# Editing a minibinder against a P27 family phage terminase small subunit

The target is a P27 family phage terminase small subunit from Paenibacillaceae, possibly a single domain of that protein.

Target sequence: MAIAVGPTREERIKREFNRLKRLLKELPKEKLQAAEGMIERAAFMAITLKELEEDINWKGTVEMFTQGEMTYERKRPAVEIYNTTMKNYAAACKQLTDLIPGGVPKPEGQDAFQVIMGRK

Starting binder sequence: SLIEIAESYIEFLRSGIKNYIEAAEENPDNEELQKFAEAQIKLLKSDIKILKKIIKEEKEKEEKEKKKKKG

Predicted complex (target, then binder):
């Protein structure tokens, strides 16, 4: 196990997978099993987005690029991966939110979508 | 229903594939995006195959139950 520095990427993804699975534990077993792939993809994307956010926070979203005599602003390569993954993550969170039974308690002041994304 | 959940997941996976294809097409010189998108598309397509099998098996169970009720 990676205990030298902090949680590995794989450990962070597993923790997020387990968090999401607990939120959906009231589903019948066969439905939860069918949704497990979606939960796995959402957990992967959540951690990937956090990593990309850290990169963007450090380096910014744009760079000045000079080609020949032209200098222009361009989007950093990682930003497009972030944008595309965020679209897919938001869609995954919406799908998981729609699976939550109406009887699942949620923290006060939060809706089900905020709970799925882990937002306070 | 199980079929509705699986169909909804398939639609999510197809939309995700489309998003990665479009991003890759719009950014042909972004090698990192090309590699990332290719890996994701492969995984999403594999998930779709699994979900289609689940749907097929569930529909077969429903057809057997309809036959029992007619008898």
């Amino acid at each position: 196990m990676a205990i030298a520095v902090g949680p590995t990427r794989e450990e962070r993804i597993k923790r997020e997978f387990n968090r999401l699975k607990r939120l959906l534990k009231e589903l019948p077993k066969e439905k939860l099993q069918a949704a497990e792939g979606m939960i796995e993809r959402a957990a992967f994307m959540a951690i990937t987005l956090k990593e990309l956010e850290e990169d963007i926070n450090w380096k910014g979203t744009v760079e000045m690029f000079t080609q020949g005599e032209m200098t222009y602003e361009r989007k950093r390569p990682a930003v497009e991966i972030y944008n595309t993954t965020m679209k897919n993550y938001a869609a995954a969170c919406k799908q998981l939110t729609d699976l939550i039974p109406g009887g699942v308690p949620k923290p006060e002041g939060q809706d089900a979508f905020q709970v799925i994304m882990g937002r306070k | 229903s199980l079929i509705e959940i699986a169909e909804s997941y398939i639609e999510f996976l197809r939309s995700g594939i489309k998003n990665y294809i479009e991003a890759a097409e719009e950014n042909p010189d972004n090698e990192e995006l090309q590699k990332f998108a290719e890996a994701q598309i492969k995984l999403l397509k594999s998930d779709i195959k699994i979900l289609k099998k689940i749907i097929k098996e569930e529909k077969e169970k429903e057809e057997k139950e309809k036959k029992k009720k007619k008898g």

All structures and all effects of sequence changes described here are inferred by computation, and none is measured.

## Mutant 1: Lys61Arg

After Lys61Arg, the binder is predicted to match the affinity of the reference, meaning the best design so far, which here is the starting sequence. Position 61 lies far along the binder's second helix, where neither lysine nor arginine keeps up a contact with the target. The edit preserves a long, positively charged side chain and gives it no new partner, so the reference is retained.

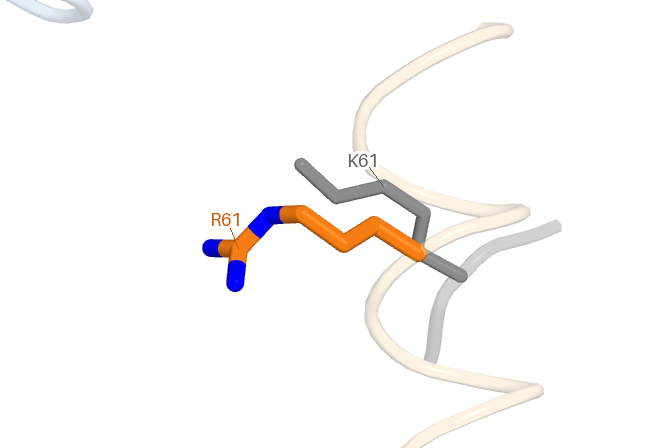
Lys61Arg, with no target residue near enough to draw; in the close-ups the old side chain is gray, the new one orange and target residues blue. Only one of the repeated predictions is pictured each time, with dashes for its possible hydrogen bonds; only those that persist from model to model count as bonds in the text.

## Mutant 2: Phe36Ile

For the Phe36Ile mutant, predicted binding to the target deteriorates sharply. In the reference, Phe36 extends from the second helix to a largely hydrophobic patch formed by the target's Phe44, Thr48 and Ile81. The mutant cannot be placed on the target with confidence, so no contacts can be assigned to Ile36.

Isoleucine is also hydrophobic, but it is shorter than phenylalanine and branches at the β-carbon, right beside the backbone. A plausible inference is that this shape suits the patch or the helix poorly. The edit is discarded.

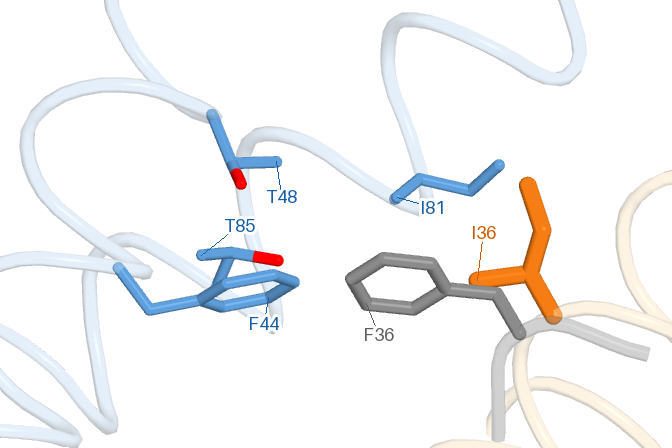
Phe36Ile, shown with target residues Phe44, Thr48, Ile81 and Thr85.

## Mutant 3: Gly16Leu

Gly16Leu in the binder is expected to raise affinity for the target by a large margin. Gly16, in the first helix, only grazes the target's Asn88. Leu16 rests against that residue and forms a backbone hydrogen bond with it. Its neighbors adjust as well: the binder's Asn19 gains contact with target Lys87, and Tyr20 settles against target Asn88 while giving up its hydrogen bond to target Thr85.

Glycine has no side chain to fill space, and its flexibility makes a helix more costly to form. Leucine probably helps on both counts, occupying a gap at the interface and steadying the helix that presents the neighboring residues. This mutant becomes the reference.

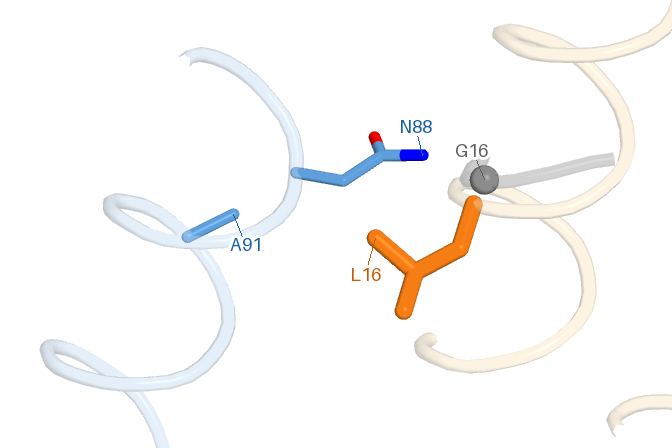
Gly16Leu, shown with target residues Asn88 and Ala91.

## Mutant 4: Ala23Gln

If the binder undergoes Ala23Gln, its complex with the target is predicted to form far less readily. Ala23, near the end of the first helix, sits against the target's Thr84. Gln23 keeps that contact and adds a hydrogen bond to the threonine, but the backbone hydrogen bond between binder Leu16 and target Asn88 disappears.

The likely difficulty is size. Where a methyl group already reaches the target, a longer side chain may push the helix out of its close fit, and a new hydrogen bond need not repay that cost. Ala23 is kept.

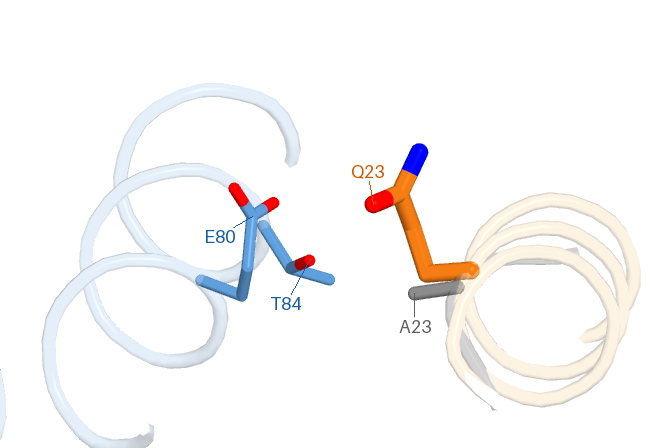
Ala23Gln, shown with target residues Glu80 and Thr84.

## Mutant 5: Leu13His

With Leu13His, the predicted affinity of the binder for the target rises steeply. Leu13, in the first helix, has no lasting contact with the target, whereas His13 lies against the target's Met38.

Methionine's flexible, sulfur-containing side chain often associates well with aromatic rings. The flat imidazole may offer it a surface that leucine does not, while its polar nitrogens tolerate partial exposure to water. This mutant becomes the reference, which now carries Leu13His/Gly16Leu.

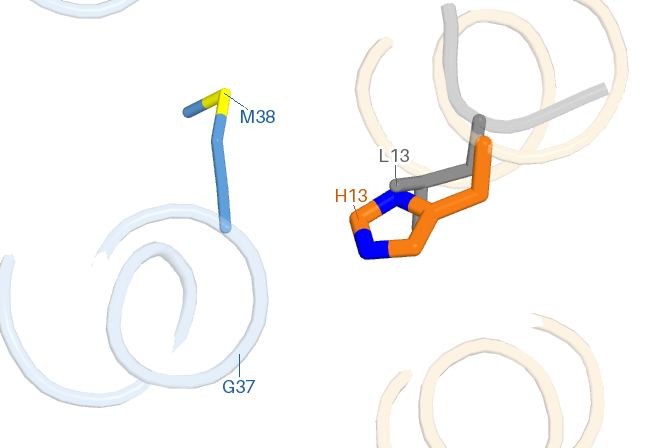
Leu13His, shown with target residues Gly37 and Met38.

## Mutant 6: Lys61Arg in the Leu13His/Gly16Leu background

After Lys61Arg, the binder shows parity in computed affinity with the new reference. In this background Lys61 brushes the target's Glu30, but Arg61 makes no persistent contact. Although opposite charges attract, such a fleeting encounter apparently contributes little. The result agrees with the earlier test of this edit, and lysine stays.

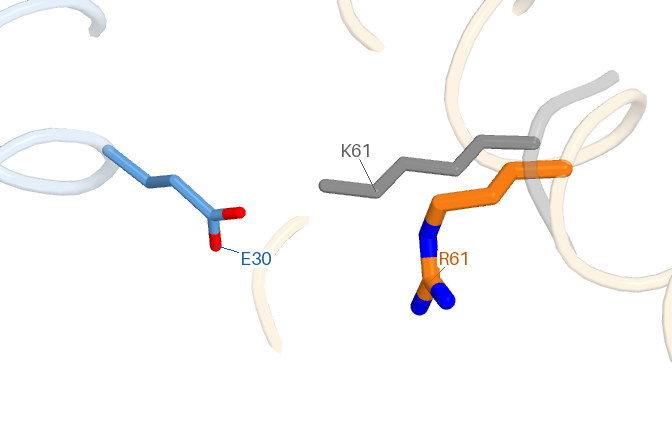
Lys61Arg in the Leu13His/Gly16Leu background, shown with target residue Glu30.

## Mutant 7: Phe36Leu

For the Phe36Leu mutant, binding to the target probably persists about unchanged. Leu36 still meets the target's Phe44 but loses the ring's contacts with Thr48 and Ile81. Elsewhere, binder Glu32 parts from target Pro77, and the backbone hydrogen bond from binder Leu16 to target Asn88 is lost.

An aromatic ring is therefore not essential here. Leucine is an isomer of isoleucine, but it branches farther from the backbone and favors helices more, which may explain why it is tolerated. The comparison is imperfect, because Phe36Ile is tested before the edits at positions 13 and 16, and these may cushion the change. The result also suggests that losing the Leu16 hydrogen bond does not by itself explain the outcome of Ala23Gln. Phe36 is retained.

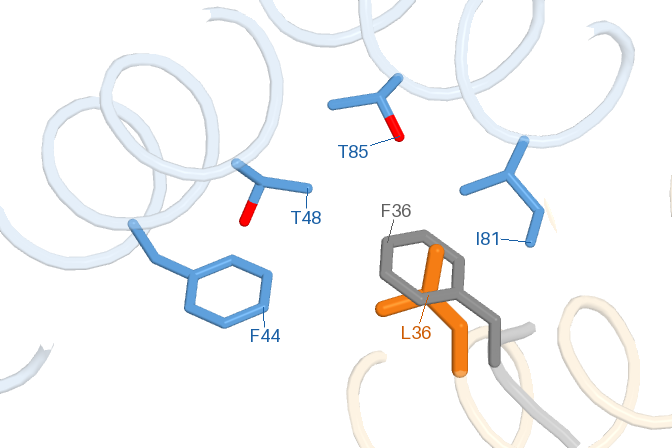
Phe36Leu, shown with target residues Phe44, Thr48, Ile81 and Thr85.

## Mutant 8: Ile5Val

Ile5Val in the binder is expected to leave affinity for the target essentially intact. Ile5, early in the first helix, leans on the target's Lys31, and Val5 does the same. A lysine offers a stretch of hydrocarbon below its charged tip, and valine seems large enough to meet it despite having one carbon fewer than isoleucine. The edit is not carried forward.

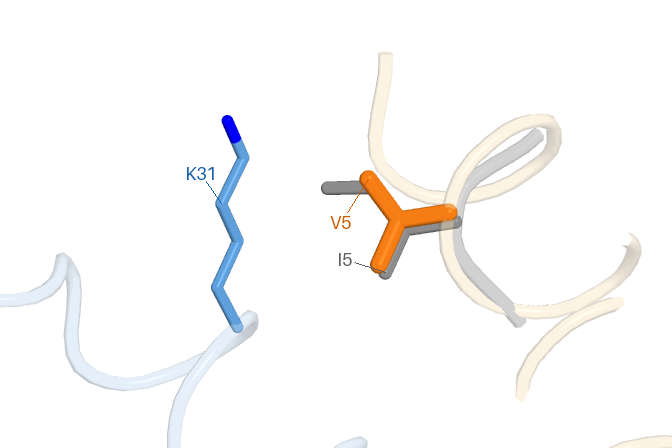
Ile5Val, shown with target residue Lys31.

## Mutant 9: Asp29Gln

If the binder undergoes Asp29Gln, the modelled complex forms about as readily as before. Asp29 lies in the loop between the first and second helices and has only a marginal contact with the target's Arg74. The neutral Gln29 has no stable partner on the target. Since removing the negative charge makes little difference, the aspartate is unlikely to be supplying an important attraction. The reference is unchanged.

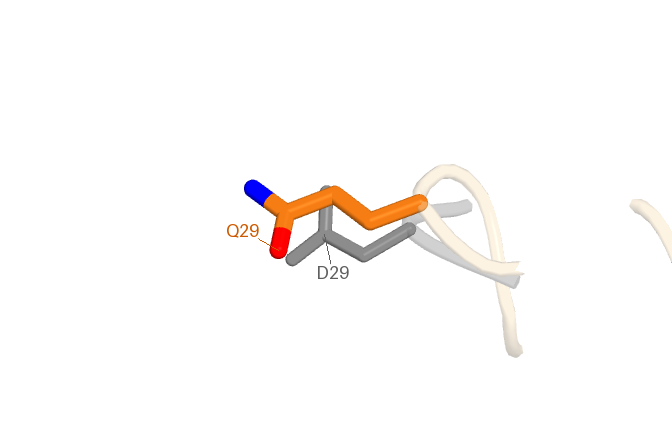
Asp29Gln, with no target residue near enough to draw.

## Mutant 10: Tyr20Gln

With Tyr20Gln, the predicted affinity stays roughly where it was. The ring of Tyr20, in the first helix, covers the target's Thr84 and Asn88, while Gln20 only skims them. The binder's Glu58 also comes close to the target's Glu30, a pairing of like charges.

Both changes look unfavorable, so the contacts do not readily explain the neutral result. They do show that a residue can touch the target without being indispensable. Tyr20 remains in the reference.

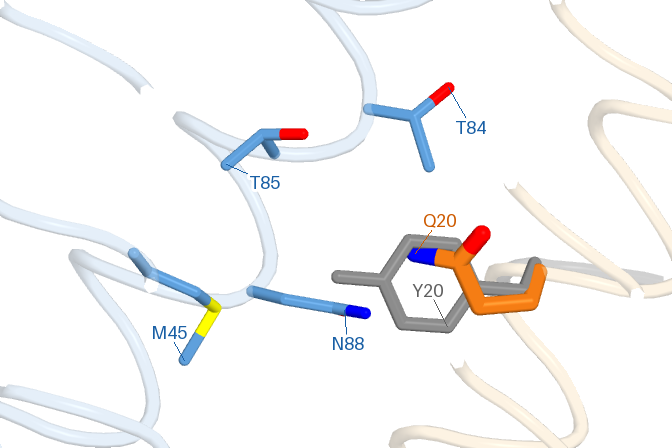
Tyr20Gln, shown with target residues Met45, Thr84, Thr85 and Asn88.

## Mutant 11: Leu51Lys

After Leu51Lys, the binder shows a large predicted loss in affinity relative to the reference. Leu51, in the second helix, nestles against the target's Ala34, which Lys51 hardly reaches. Other contacts go too: binder Tyr9 leaves target Leu99, and the binder's Leu43 and Asp47 lose their close fit with the target's Arg41 and Gly37, respectively.

Alanine presents a small nonpolar surface with nothing to compensate a charge. Lysine probably turns toward water instead of covering it, and the losses along both helices suggest that leucine helps seat the binder as a whole. The edit is discarded.

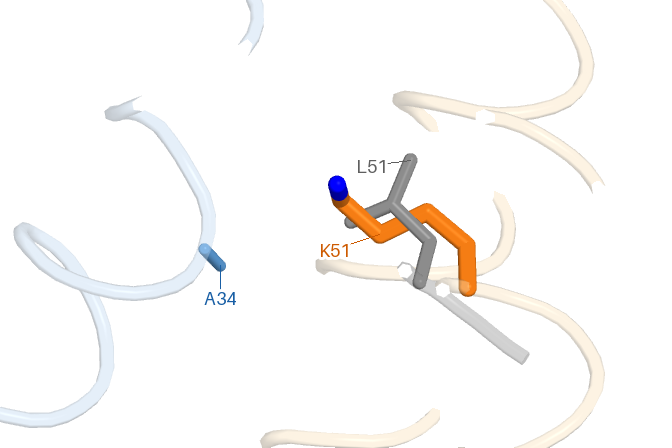
Leu51Lys, shown with target residue Ala34.

## Mutant 12: Ile54Met

For the Ile54Met mutant, predicted binding holds about steady. Ile54 sits one helical turn beyond Leu51 and also touches the target's Ala34, a contact that Met54 preserves. Binder Asp47 again loses its contact with target Gly37, this time with no evident penalty. Unlike lysine at position 51, methionine keeps the surface facing Ala34 nonpolar, which may be what matters. The reference keeps Ile54.

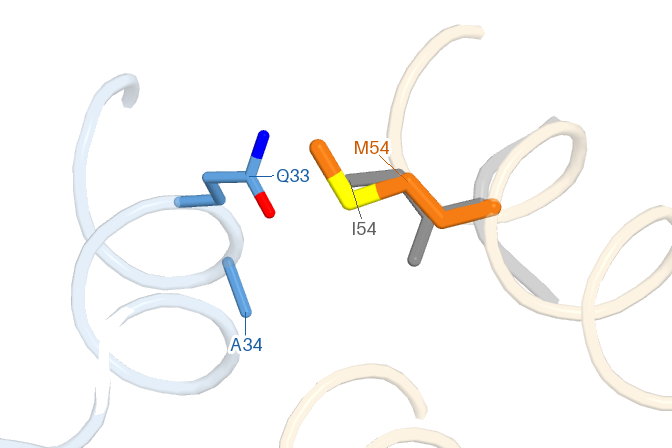
Ile54Met, shown with target residues Gln33 and Ala34.

## Mutant 13: Leu2Met

Leu2Met in the binder is expected to have little effect on affinity for the target. Leu2, at the start of the first helix, lies alongside the target's Glu30, and Met2 takes up the same contact. Neither can pair with the glutamate's charge, and their similar bulk presumably lets either rest on its hydrocarbon portion. The edit is not adopted.

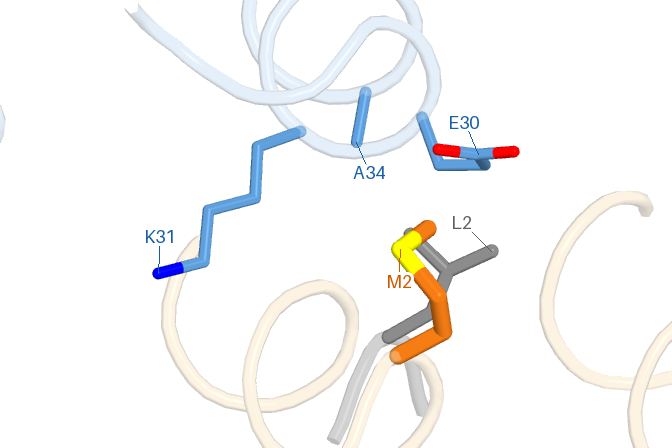
Leu2Met, shown with target residues Glu30, Lys31 and Ala34.

## Mutant 14: Leu2Ile

If the binder undergoes Leu2Ile, its complex with the target is predicted to form about as readily as that of the reference. Ile2 maintains the contact with the target's Glu30, although binder Ile54 slips away from target Ala34. With leucine, methionine and isoleucine performing alike, this position appears indifferent to the exact shape of a hydrophobic side chain. Leu2 stays.

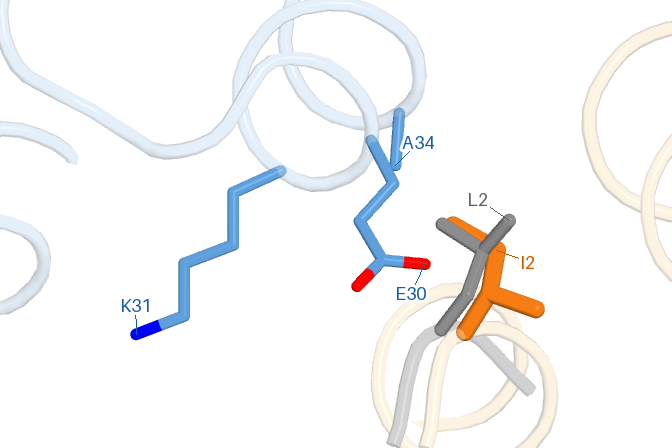
Leu2Ile, shown with target residues Glu30, Lys31 and Ala34.

## Mutant 15: Leu33Phe

With Leu33Phe, the computed affinity remains near that of the reference. Leu33, early in the second helix, contacts the target's Ile81. The larger Phe33 keeps that contact and spreads onto the target's Glu80 and Thr84. There is evidently room for a ring, but the added partners are polar, and covering them with a hydrophobic group may yield little net benefit. The edit is not carried forward.

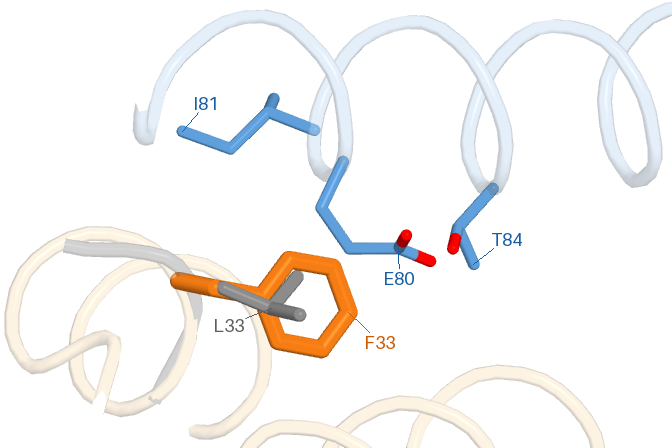
Leu33Phe, shown with target residues Glu80, Ile81 and Thr84.

## Mutant 16: Glu32Arg

After Glu32Arg, the binder is predicted to be on a par with the reference in affinity. Glu32, near the start of the second helix, touches the target's Pro77, and Arg32 reaches both Pro77 and Ile81. The like charges of binder Glu58 and target Glu30 also approach each other again. Proline and isoleucine are uncharged, which may explain why reversing the charge at position 32 matters so little. The reference is retained.

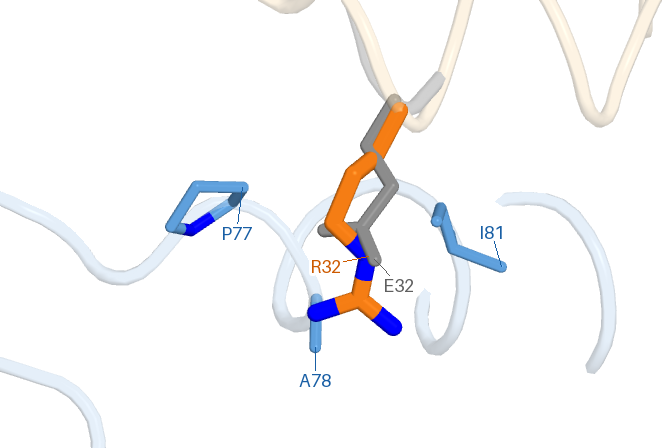
Glu32Arg, shown with target residues Pro77, Ala78 and Ile81.

## The resulting design

The best design overall is Leu13His/Gly16Leu. It is predicted to bind far better than the starting binder, and its interface is modelled with confidence.

Final binder sequence: SLIEIAESYIEFHRSLIKNYIEAAEENPDNEELQKFAEAQIKLLKSDIKILKKIIKEEKEKEEKEKKKKKG

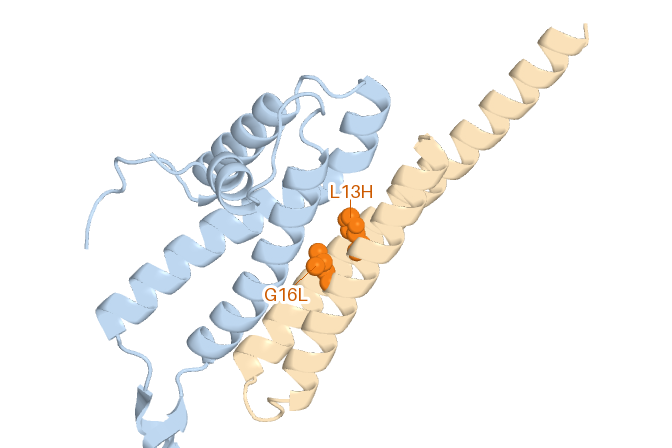
The whole final complex, with the target in pale blue, the binder in pale orange and the side chains changed by Leu13His/Gly16Leu as orange spheres.

## What the target wants from a binder

The predictions favor a pair of helices fitted closely to the target's helical surface. On the binder's first helix, they favor leucine over glycine at position 16, against target Asn88, and histidine over leucine at position 13, against target Met38. Position 23, facing target Thr84, appears best kept small.

On the second helix, they favor a hydrophobic residue at position 51, over target Ala34, and phenylalanine or leucine at position 36, against target Phe44. The modelled interface also includes binder Tyr9 and Phe12 around target Met38, a hydrogen bond from binder Asn19 to target Asn88, and a salt bridge from binder Asp47 to target Arg41. These binder residues are never edited, so their importance is untested.

Binder positions 2, 5, 33 and 54 accept the hydrophobic replacements tried, and positions 20, 29, 32 and 61 accept the polar or charged ones, all without predicted gain. The predictions argue against β-branched isoleucine at position 36, at least in the starting background, against a longer side chain such as glutamine at position 23, and against lysine's charge at position 51. They favor filling gaps with a side chain of suitable shape and chemistry, since an added contact or hydrogen bond does not in itself bring higher predicted affinity.